Side-chain substitutions in a minibinder against a nematode C-type lectin

The target was a C-type lectin domain-containing protein from Trichostrongylus colubriformis, an intestinal parasite of ruminants. Its binding site consisted of an exposed β-strand, the loops at either end and neighbouring helices.

Target sequence: MLKTSLIFLAMVIISAPGSKGAGTYVAYRKRLTWDQARDFCMEHESHLPVIRSEEENNRVYEFAKKAFAHDNPHFFWIGLRRSGSSWKWVDDSVPTYTKWALNQPDNYRNNENCVHMFLKNADRHWNDHPCNFKSFFVCQNYA

Starting binder, 63 residues: MSNMELVLKLELRNKKGDPVTIYIVRDLDTGKYYAVIVFDDDDDDGDDDEVIALALSILSILN

The two are predicted to dock like this:
């Protein structure tokens, strides 16, 4: 059941344009392949996480760690994928900040083209992984 | 370690009548609001659109 929108309209007016920076996150406790998760986020006016700094990396990690605590998964998808011989975020930008886990990316068996973030062992570090693996994910809203 | 405070919990049903829960949390370090959406199981996607849209609308208003 939806709430009365008049109160929310007043809050939006108080939060006037220019008061917000980066988007926020929504955690979905369901398991999808990387491509399915990407499409899911896009269908809901969002995208898989794009991470441009250590601060953003820590923020999405801490959120995901709490959001998925009940299920206690090893990792969740982020919006980085191999494109030819390089890496690209889902917004087509090239990463300038990276947080690869030790000895990563390794493209194990030449079959690891998608990127997830660890929630255990190598916490908040990234690993390349097969794109068809089903995992929890986070969508990032546009600012 | 969690810097998140639960602000709102909505227990809803999707078009098929399956329970869907929306948690709205606030990051105490940044003041930003986030959502966690919990589904009953791993089945259908398309029946949840209205619940997801509600969560996104709440976040848009709060942030």
């Amino acid at each position: 059941m939806l709430k009365t929108s008049l109160i929310f309209l007043a809050m939006v007016i108080i939060s006037a344009p220019g008061s917000k920076g980066a988007g926020t996150y929504v955690a979905y406790r369901k398991r999808l392949t990387w491509d399915q998760a990407r499409d899911f986020c896009m269908e809901h006016e969002s995208h898989l996480p794009v991470i441009r700094s250590e601060e953003e990396n820590n923020r999405v990690y801490e959120f995901a760690k709490k959001a998925f605590a009940h299920d206690n998964p090893h990792f969740f998808w982020i919006g980085l994928r191999r494109s030819g011989s390089s890496w690209k975020w889902v917004d087509d930008s090239v990463p300038t900040y990276t947080k690869w886990a030790l000895n990563q990316p390794d493209n194990y068996r030449n079959n690891e083209n998608c990127v997830h973030m660890f929630l255990k062992n190598a916490d908040r570090h990234w690993n390349d992984h097969p794109c068809n693996f089903k995992s929890f994910f986070v969508c990032q809203n546009y600012a | 370690m969690s810097n998140m405070e639960l602000v709102l919990k909505l227990e809803l049903r999707n078009k098929k009548g399956d329970p869907v829960t929306i948690y709205i949390v606030r990051d105490l370090d940044t003041g930003k609001y986030y959502a966690v959406i919990v589904f009953d199981d791993d089945d259908d996607d398309g029946d949840d659109d209205e619940v997801i849209a509600l969560a996104l609308s709440i976040l848009s208003i709060l942030n």

All structures and binding outcomes described here were predicted by computation, and none was measured.

In the starting model, the binder's third strand paired with the target strand through backbone hydrogen bonds, from binder Ala35 and Ile37 to target Tyr25, Ala27 and Arg29. The binder's first strand lay against target Phe63 and Lys66, and its helix against target Phe40 and His44. Each new design carried one substitution and was compared with the working design, the best obtained up to that point.

Met4Phe, in the binder's first strand, ranked better and was carried forward. Methionine had rested against target Phe63 and Lys66. Phenylalanine kept both contacts and added target Glu62, which binder Ser2 now touched as well. The broad, rigid ring probably covered this helical surface more fully than the flexible methionine.

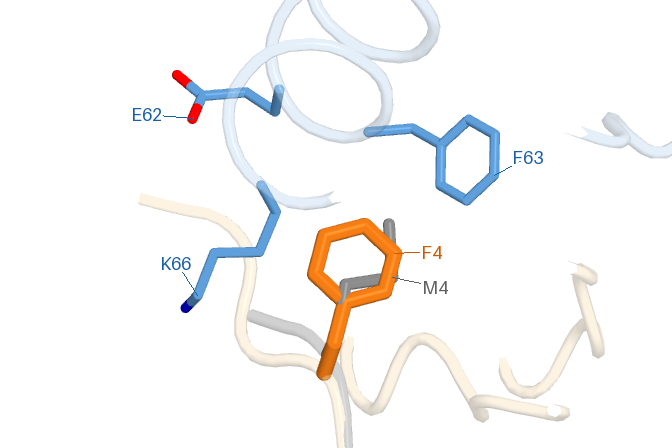
Met4Phe, with the old side chain in gray, the new one in orange, and target Glu62, Phe63 and Lys66 in blue. Each close-up shows one of several predicted models, with close polar atoms joined by dashes; the text counts only contacts that most of the models share.

Tyr34Val, in the third strand, gave a far poorer predicted binder and was discarded. Tyrosine had lain against target Thr24, Tyr25 and Phe63. The variant could not be placed reliably on the target, so loss of the ring's packing was only a likely explanation.

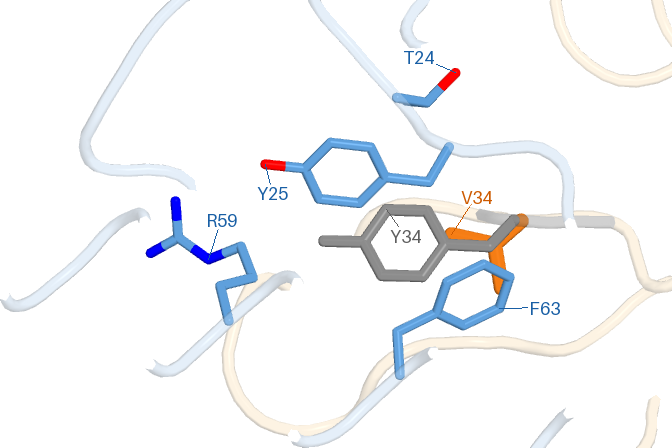
Tyr34Val laid onto the earlier pose, with target Thr24, Tyr25, Arg59 and Phe63.

With Ile52Leu, in the binder's helix, the design came out far behind in the prediction. Isoleucine had fitted against target Tyr28, Phe40 and His44, whereas leucine yielded no dependable model of the complex. The two are isomers, which suggested that shape mattered here as well as hydrophobicity. Isoleucine was retained.

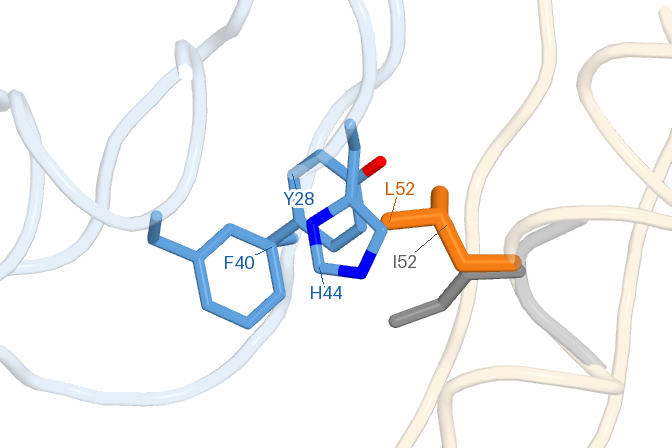
Ile52Leu laid onto the earlier pose, with target Tyr28, Phe40 and His44.

Asn63Tyr, at the binder's C-terminus, ranked far worse and was dropped. Asparagine had only grazed target Thr24, and the variant's position on the target was uncertain. So slight a contact did not explain so large a loss.

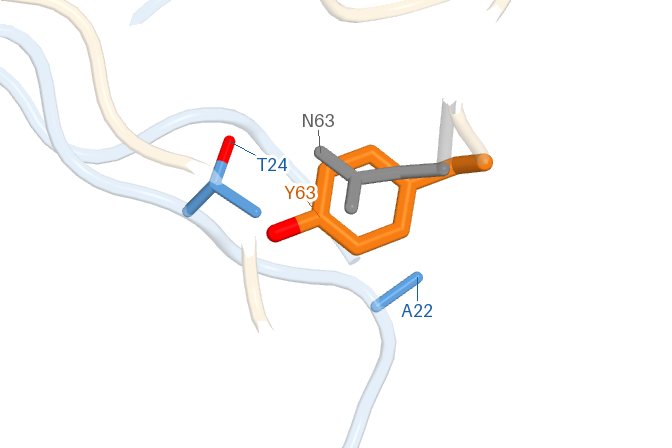
Asn63Tyr laid onto the earlier pose, near target Ala22 and Thr24.

Val38Asp, in the third strand, improved the modelled interface and joined Phe4 in the working design. Valine had simply leaned on target Arg29. Aspartate preserved that contact and formed a salt bridge with the positively charged arginine, the probable source of the gain.

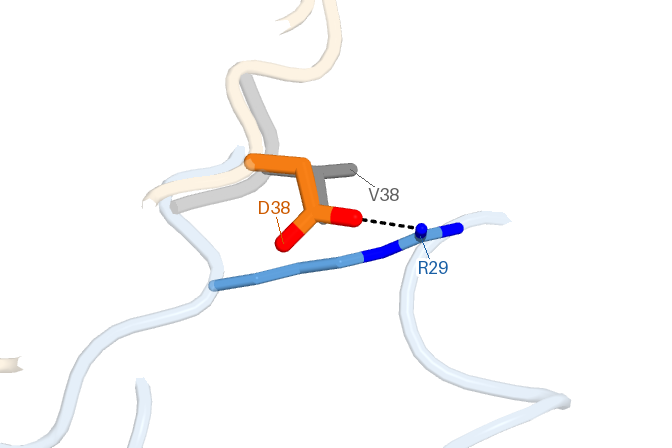
Val38Asp beside target Arg29.

Tyr34Val, repeated with Asp38 present, again ranked far worse and was rejected. This time the contacts could be compared: valine still touched target Tyr25 and Phe63 but no longer reached Thr24. Although valine generally suits β-strands, it appeared to be a poor replacement for the flat surface of a ring.

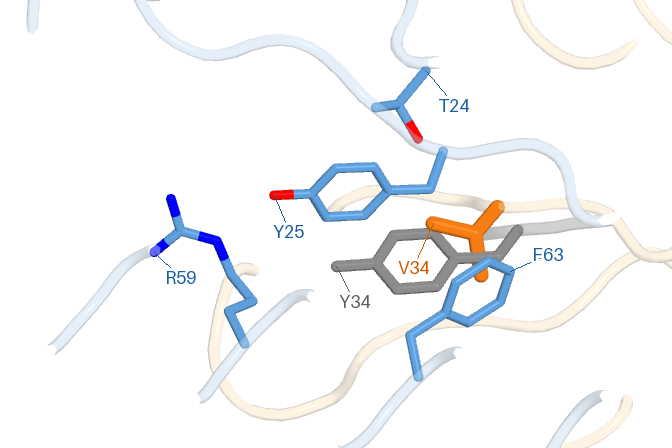
Tyr34Val with target Thr24, Tyr25, Arg59 and Phe63.

Asp38Tyr made the modelled interface deteriorate sharply, so aspartate stayed. Tyrosine still lay against target Arg29, but the salt bridge was gone. Both neutral residues, valine and tyrosine, had touched the arginine and ranked below aspartate, which pointed to charge as the useful property.

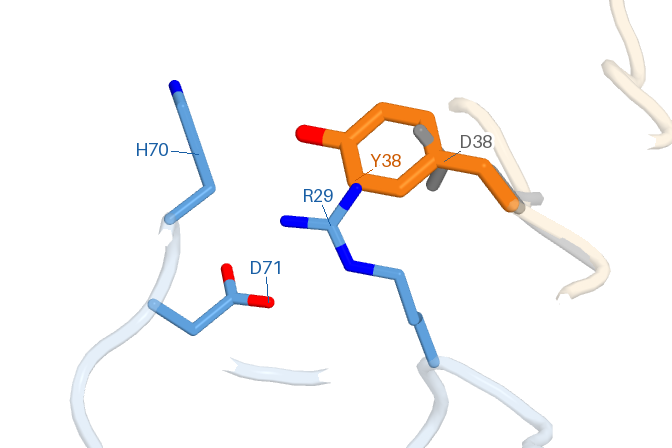
Asp38Tyr with target Arg29, His70 and Asp71.

Tyr34Phe ranked about level with the working design and was not adopted. Phenylalanine preserved the contacts with target Thr24, Tyr25 and Phe63 and also touched Arg59. Removing the hydroxyl alone made little difference, implying that the aromatic ring did most of the work.

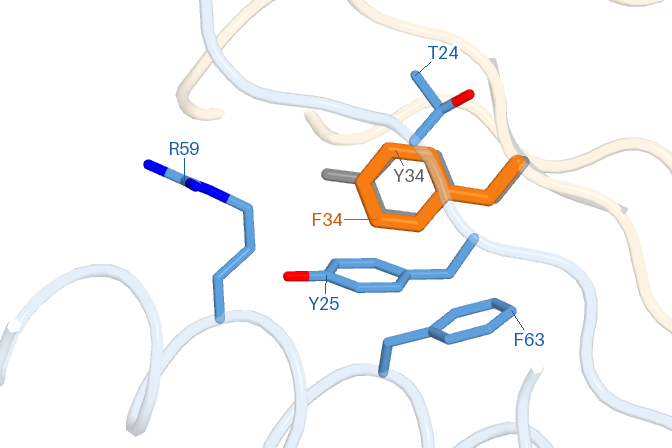
Tyr34Phe with target Thr24, Tyr25, Arg59 and Phe63.

Ile37Leu, in the third strand, left the prediction essentially unchanged, and isoleucine remained. Leucine lost the contact with target Val26 but still met Tyr28, and the backbone hydrogen bonds to target Ala27 and Arg29 survived. An exchange that had been costly at binder position 52 was tolerated here, perhaps because the backbone supplied much of the interaction.

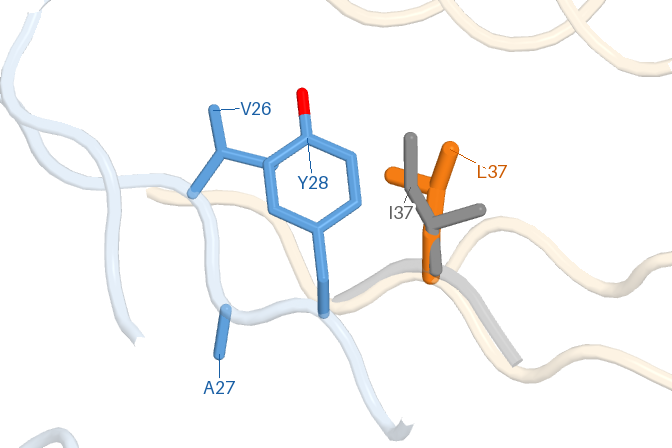
Ile37Leu with target Val26, Ala27 and Tyr28.

Asp42Pro, in the acidic loop after the third strand, came out ahead in the prediction and was kept along with Phe4 and Asp38. Aspartate had only brushed target Lys30 and Arg31. Proline settled against target Arg31 and Phe136 and made a backbone hydrogen bond with Arg31. Its neighbours changed too: binder Phe39 gained packing against target Arg29, binder Asp43 formed a salt bridge with target Arg31, and binder Asp44 exchanged its salt bridge with target Lys30 for a hydrogen bond involving the backbone. Proline restricts backbone rotation and may have favored a loop shape that matched the target.

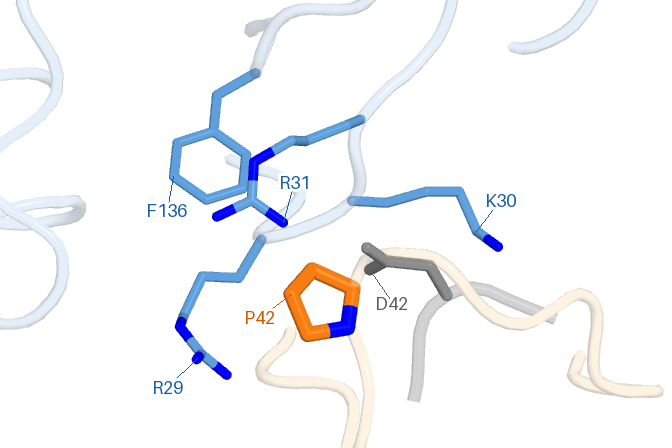
Asp42Pro, with the old binder laid onto the new pose, beside target Arg29, Lys30, Arg31 and Phe136.

Tyr34Val, made in this new working design, was a poorer predicted binder and was set aside. Tyrosine now spanned target Thr24, Tyr25, Arg59 and Phe63, of which valine reached only Tyr25 and Phe63. Binder Met1, Lys32 and Pro42 also lost their respective contacts with target Glu62, Thr24 and Phe136, suggesting that the ring helped to seat the whole binder.

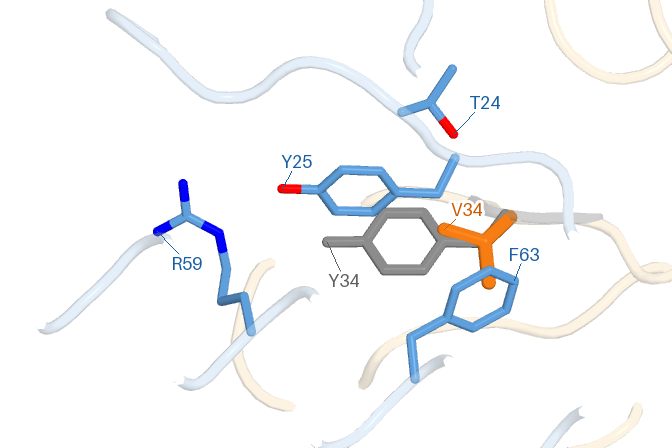
Tyr34Val among target Thr24, Tyr25, Arg59 and Phe63.

Tyr34Ile ranked far worse, and tyrosine again stayed. Isoleucine touched target Thr24, Tyr25 and Phe63, missing only Arg59. Reaching Thr24 was evidently not enough. Taken together, the variants at binder position 34 indicated a preference for an aromatic ring over a branched aliphatic side chain.

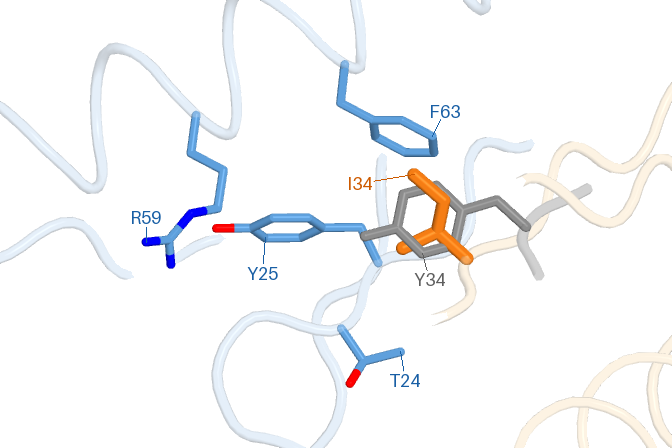
Tyr34Ile with target Thr24, Tyr25, Arg59 and Phe63.

Asp45Asn, in the binder's acidic loop, came out about even and was not carried forward. Aspartate had made marginal contact with target Lys30, and asparagine was similarly peripheral to Lys30 and Leu32. Binder Met1 lost its contact with target Glu62 at no apparent cost. The charge at position 45 seemed to contribute little.

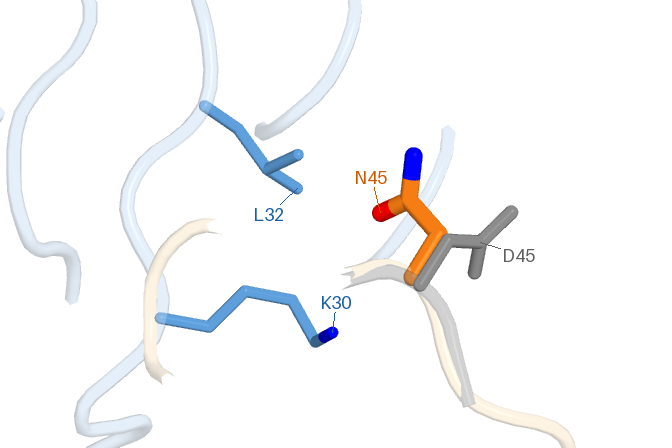
Asp45Asn near target Lys30 and Leu32.

With Ala35Val, in the third strand, the modelled interface deteriorated, so alanine was retained. Both residues made backbone hydrogen bonds with target Tyr25 and Ala27 and touched Val26. Elsewhere, binder Ile61 gained a contact with target Ile14, and binder Met1 left target Glu62. These contacts did not clearly explain the result, although the larger valine may have crowded the paired strands.

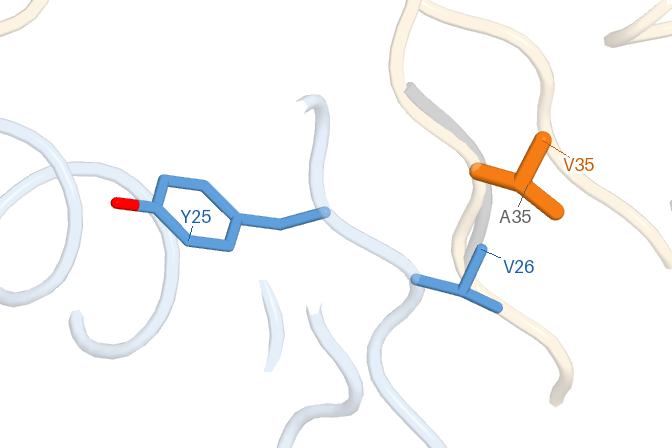
Ala35Val, with the old binder laid onto the new pose, beside target Tyr25 and Val26.

Ser2Arg, near the binder's N-terminus, ranked about the same and left the working design unchanged. Serine had touched target Glu62. Arginine kept that contact and formed a salt bridge with target Glu55, but also lay against the positively charged target Arg59. Attraction and repulsion may have roughly cancelled.

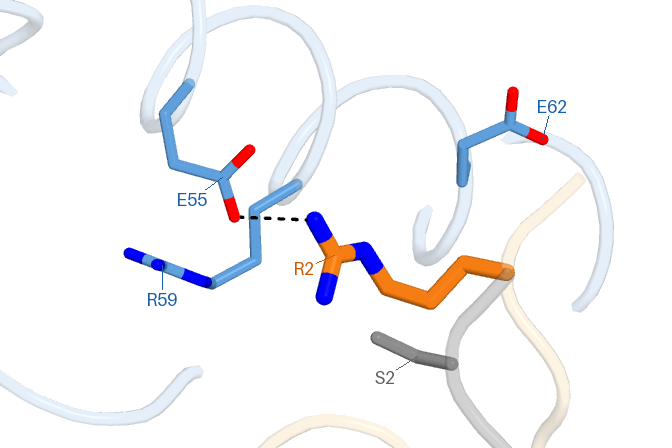
Ser2Arg with target Glu55, Arg59 and Glu62.

Phe4Glu produced a much poorer predicted binder and was rejected. Glutamate formed a salt bridge with target Lys66 but gave up the ring's packing against target Glu62, Phe63 and Lys66. Binder Met1, Lys32 and Val36 also parted from target Glu62, Thr24 and Phe63, respectively. An ion pair apparently could not replace the nonpolar surface that methionine and phenylalanine had both supplied.

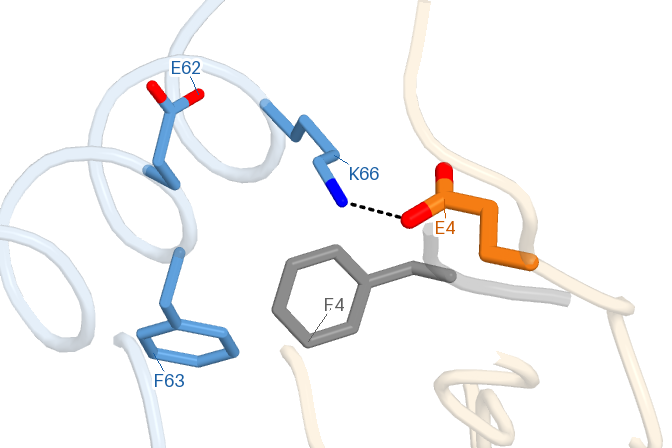
Phe4Glu with target Glu62, Phe63 and Lys66.

Asp48Trp, in the binder's helix, made no appreciable difference to the ranking and was not kept. Aspartate had scarcely reached target Lys30, and tryptophan found no consistent partner, while binder Met1 lost touch with target Glu62. The added bulk probably lay outside the interface.

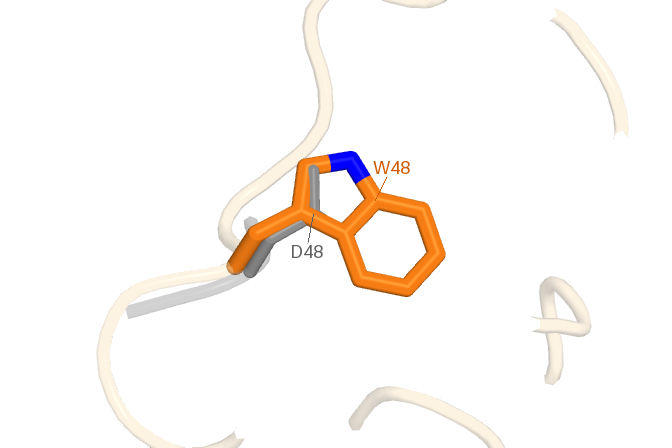
Asp48Trp, with the old binder laid onto the new pose and no target residue close enough to be drawn.

Ile52Tyr came out behind in the prediction and was discarded. Tyrosine met the same target residues as isoleucine, namely Tyr28, Phe40 and His44, so the contacts alone did not explain the loss. Together with the leucine result, it suggested that this patch suited the compact, β-branched shape of isoleucine.

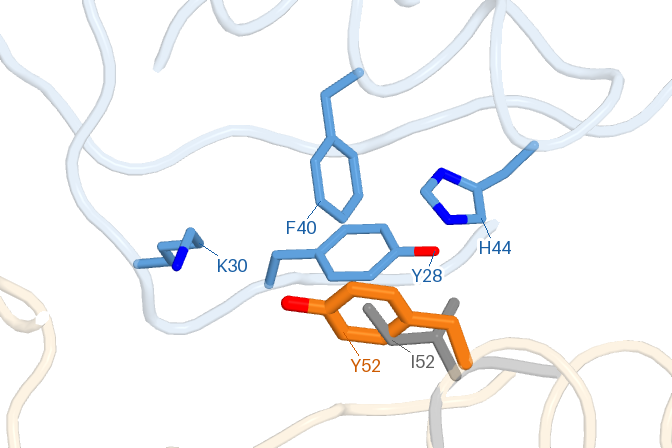
Ile52Tyr, with the old binder laid onto the new pose, beside target Tyr28, Lys30, Phe40 and His44.

Phe39Leu, in the third strand, ranked far worse, and phenylalanine was retained. It had lain along target Tyr28, Arg29 and Lys30, with a backbone hydrogen bond to Arg29, whereas leucine touched only target Phe40. Binder Pro42 also lost its hydrogen bond to target Arg31 and its contact with target Phe136, and the salt bridge from binder Asp43 to target Arg31 disappeared. The ring therefore seemed to support the adjoining loop as well as making contacts of its own.

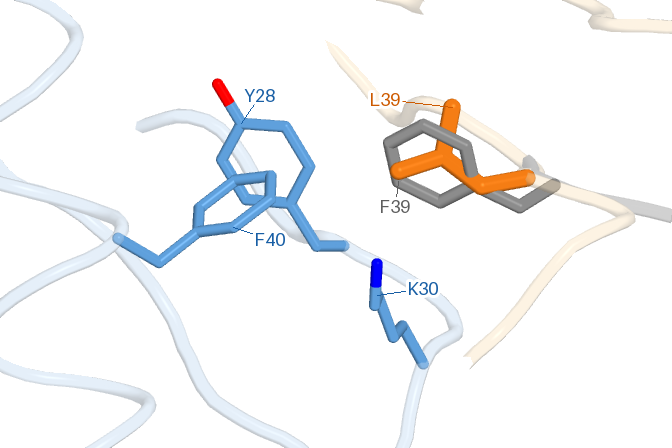
Phe39Leu, with the old binder laid onto the new pose, beside target Tyr28, Lys30 and Phe40.

The best design overall was Met4Phe/Val38Asp/Asp42Pro. It ranked far better than the starting binder, and its interface was predicted with confidence.

Final sequence: MSNFELVLKLELRNKKGDPVTIYIVRDLDTGKYYAVIDFDDPDDDGDDDEVIALALSILSILN

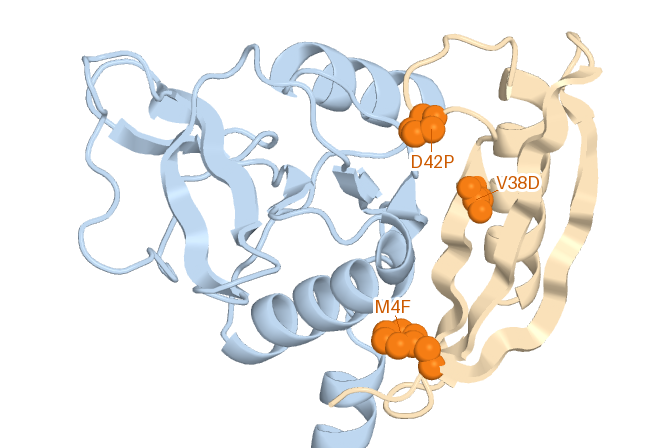
The whole final complex, with the target in pale blue, the binder in pale orange and the side chains of Met4Phe/Val38Asp/Asp42Pro as orange spheres.

Against this target, the predictions favored a binder strand that paired with the backbone from target Tyr25 to Arg29, with a small alanine at binder position 35 and either isoleucine or leucine at 37. Around that pairing they favored aromatic rings at binder positions 4 and 34, against target Phe63 and its neighbours, and at binder position 39, along target Tyr28 to Lys30. They also favored aspartate at binder position 38 opposite target Arg29, proline at 42 beside target Arg31, and isoleucine at 52 against target Tyr28, Phe40 and His44.

The changes to avoid, according to the predictions, were replacing those rings with aliphatic or charged side chains, enlarging binder position 35, removing the charge at 38, reshaping 52 and placing tyrosine at the C-terminus. Substitutions at the peripheral binder positions 2, 45 and 48 offered little. New salt bridges accompanied a better ranking where the existing packing was preserved, but not where they displaced a ring or brought like charges together.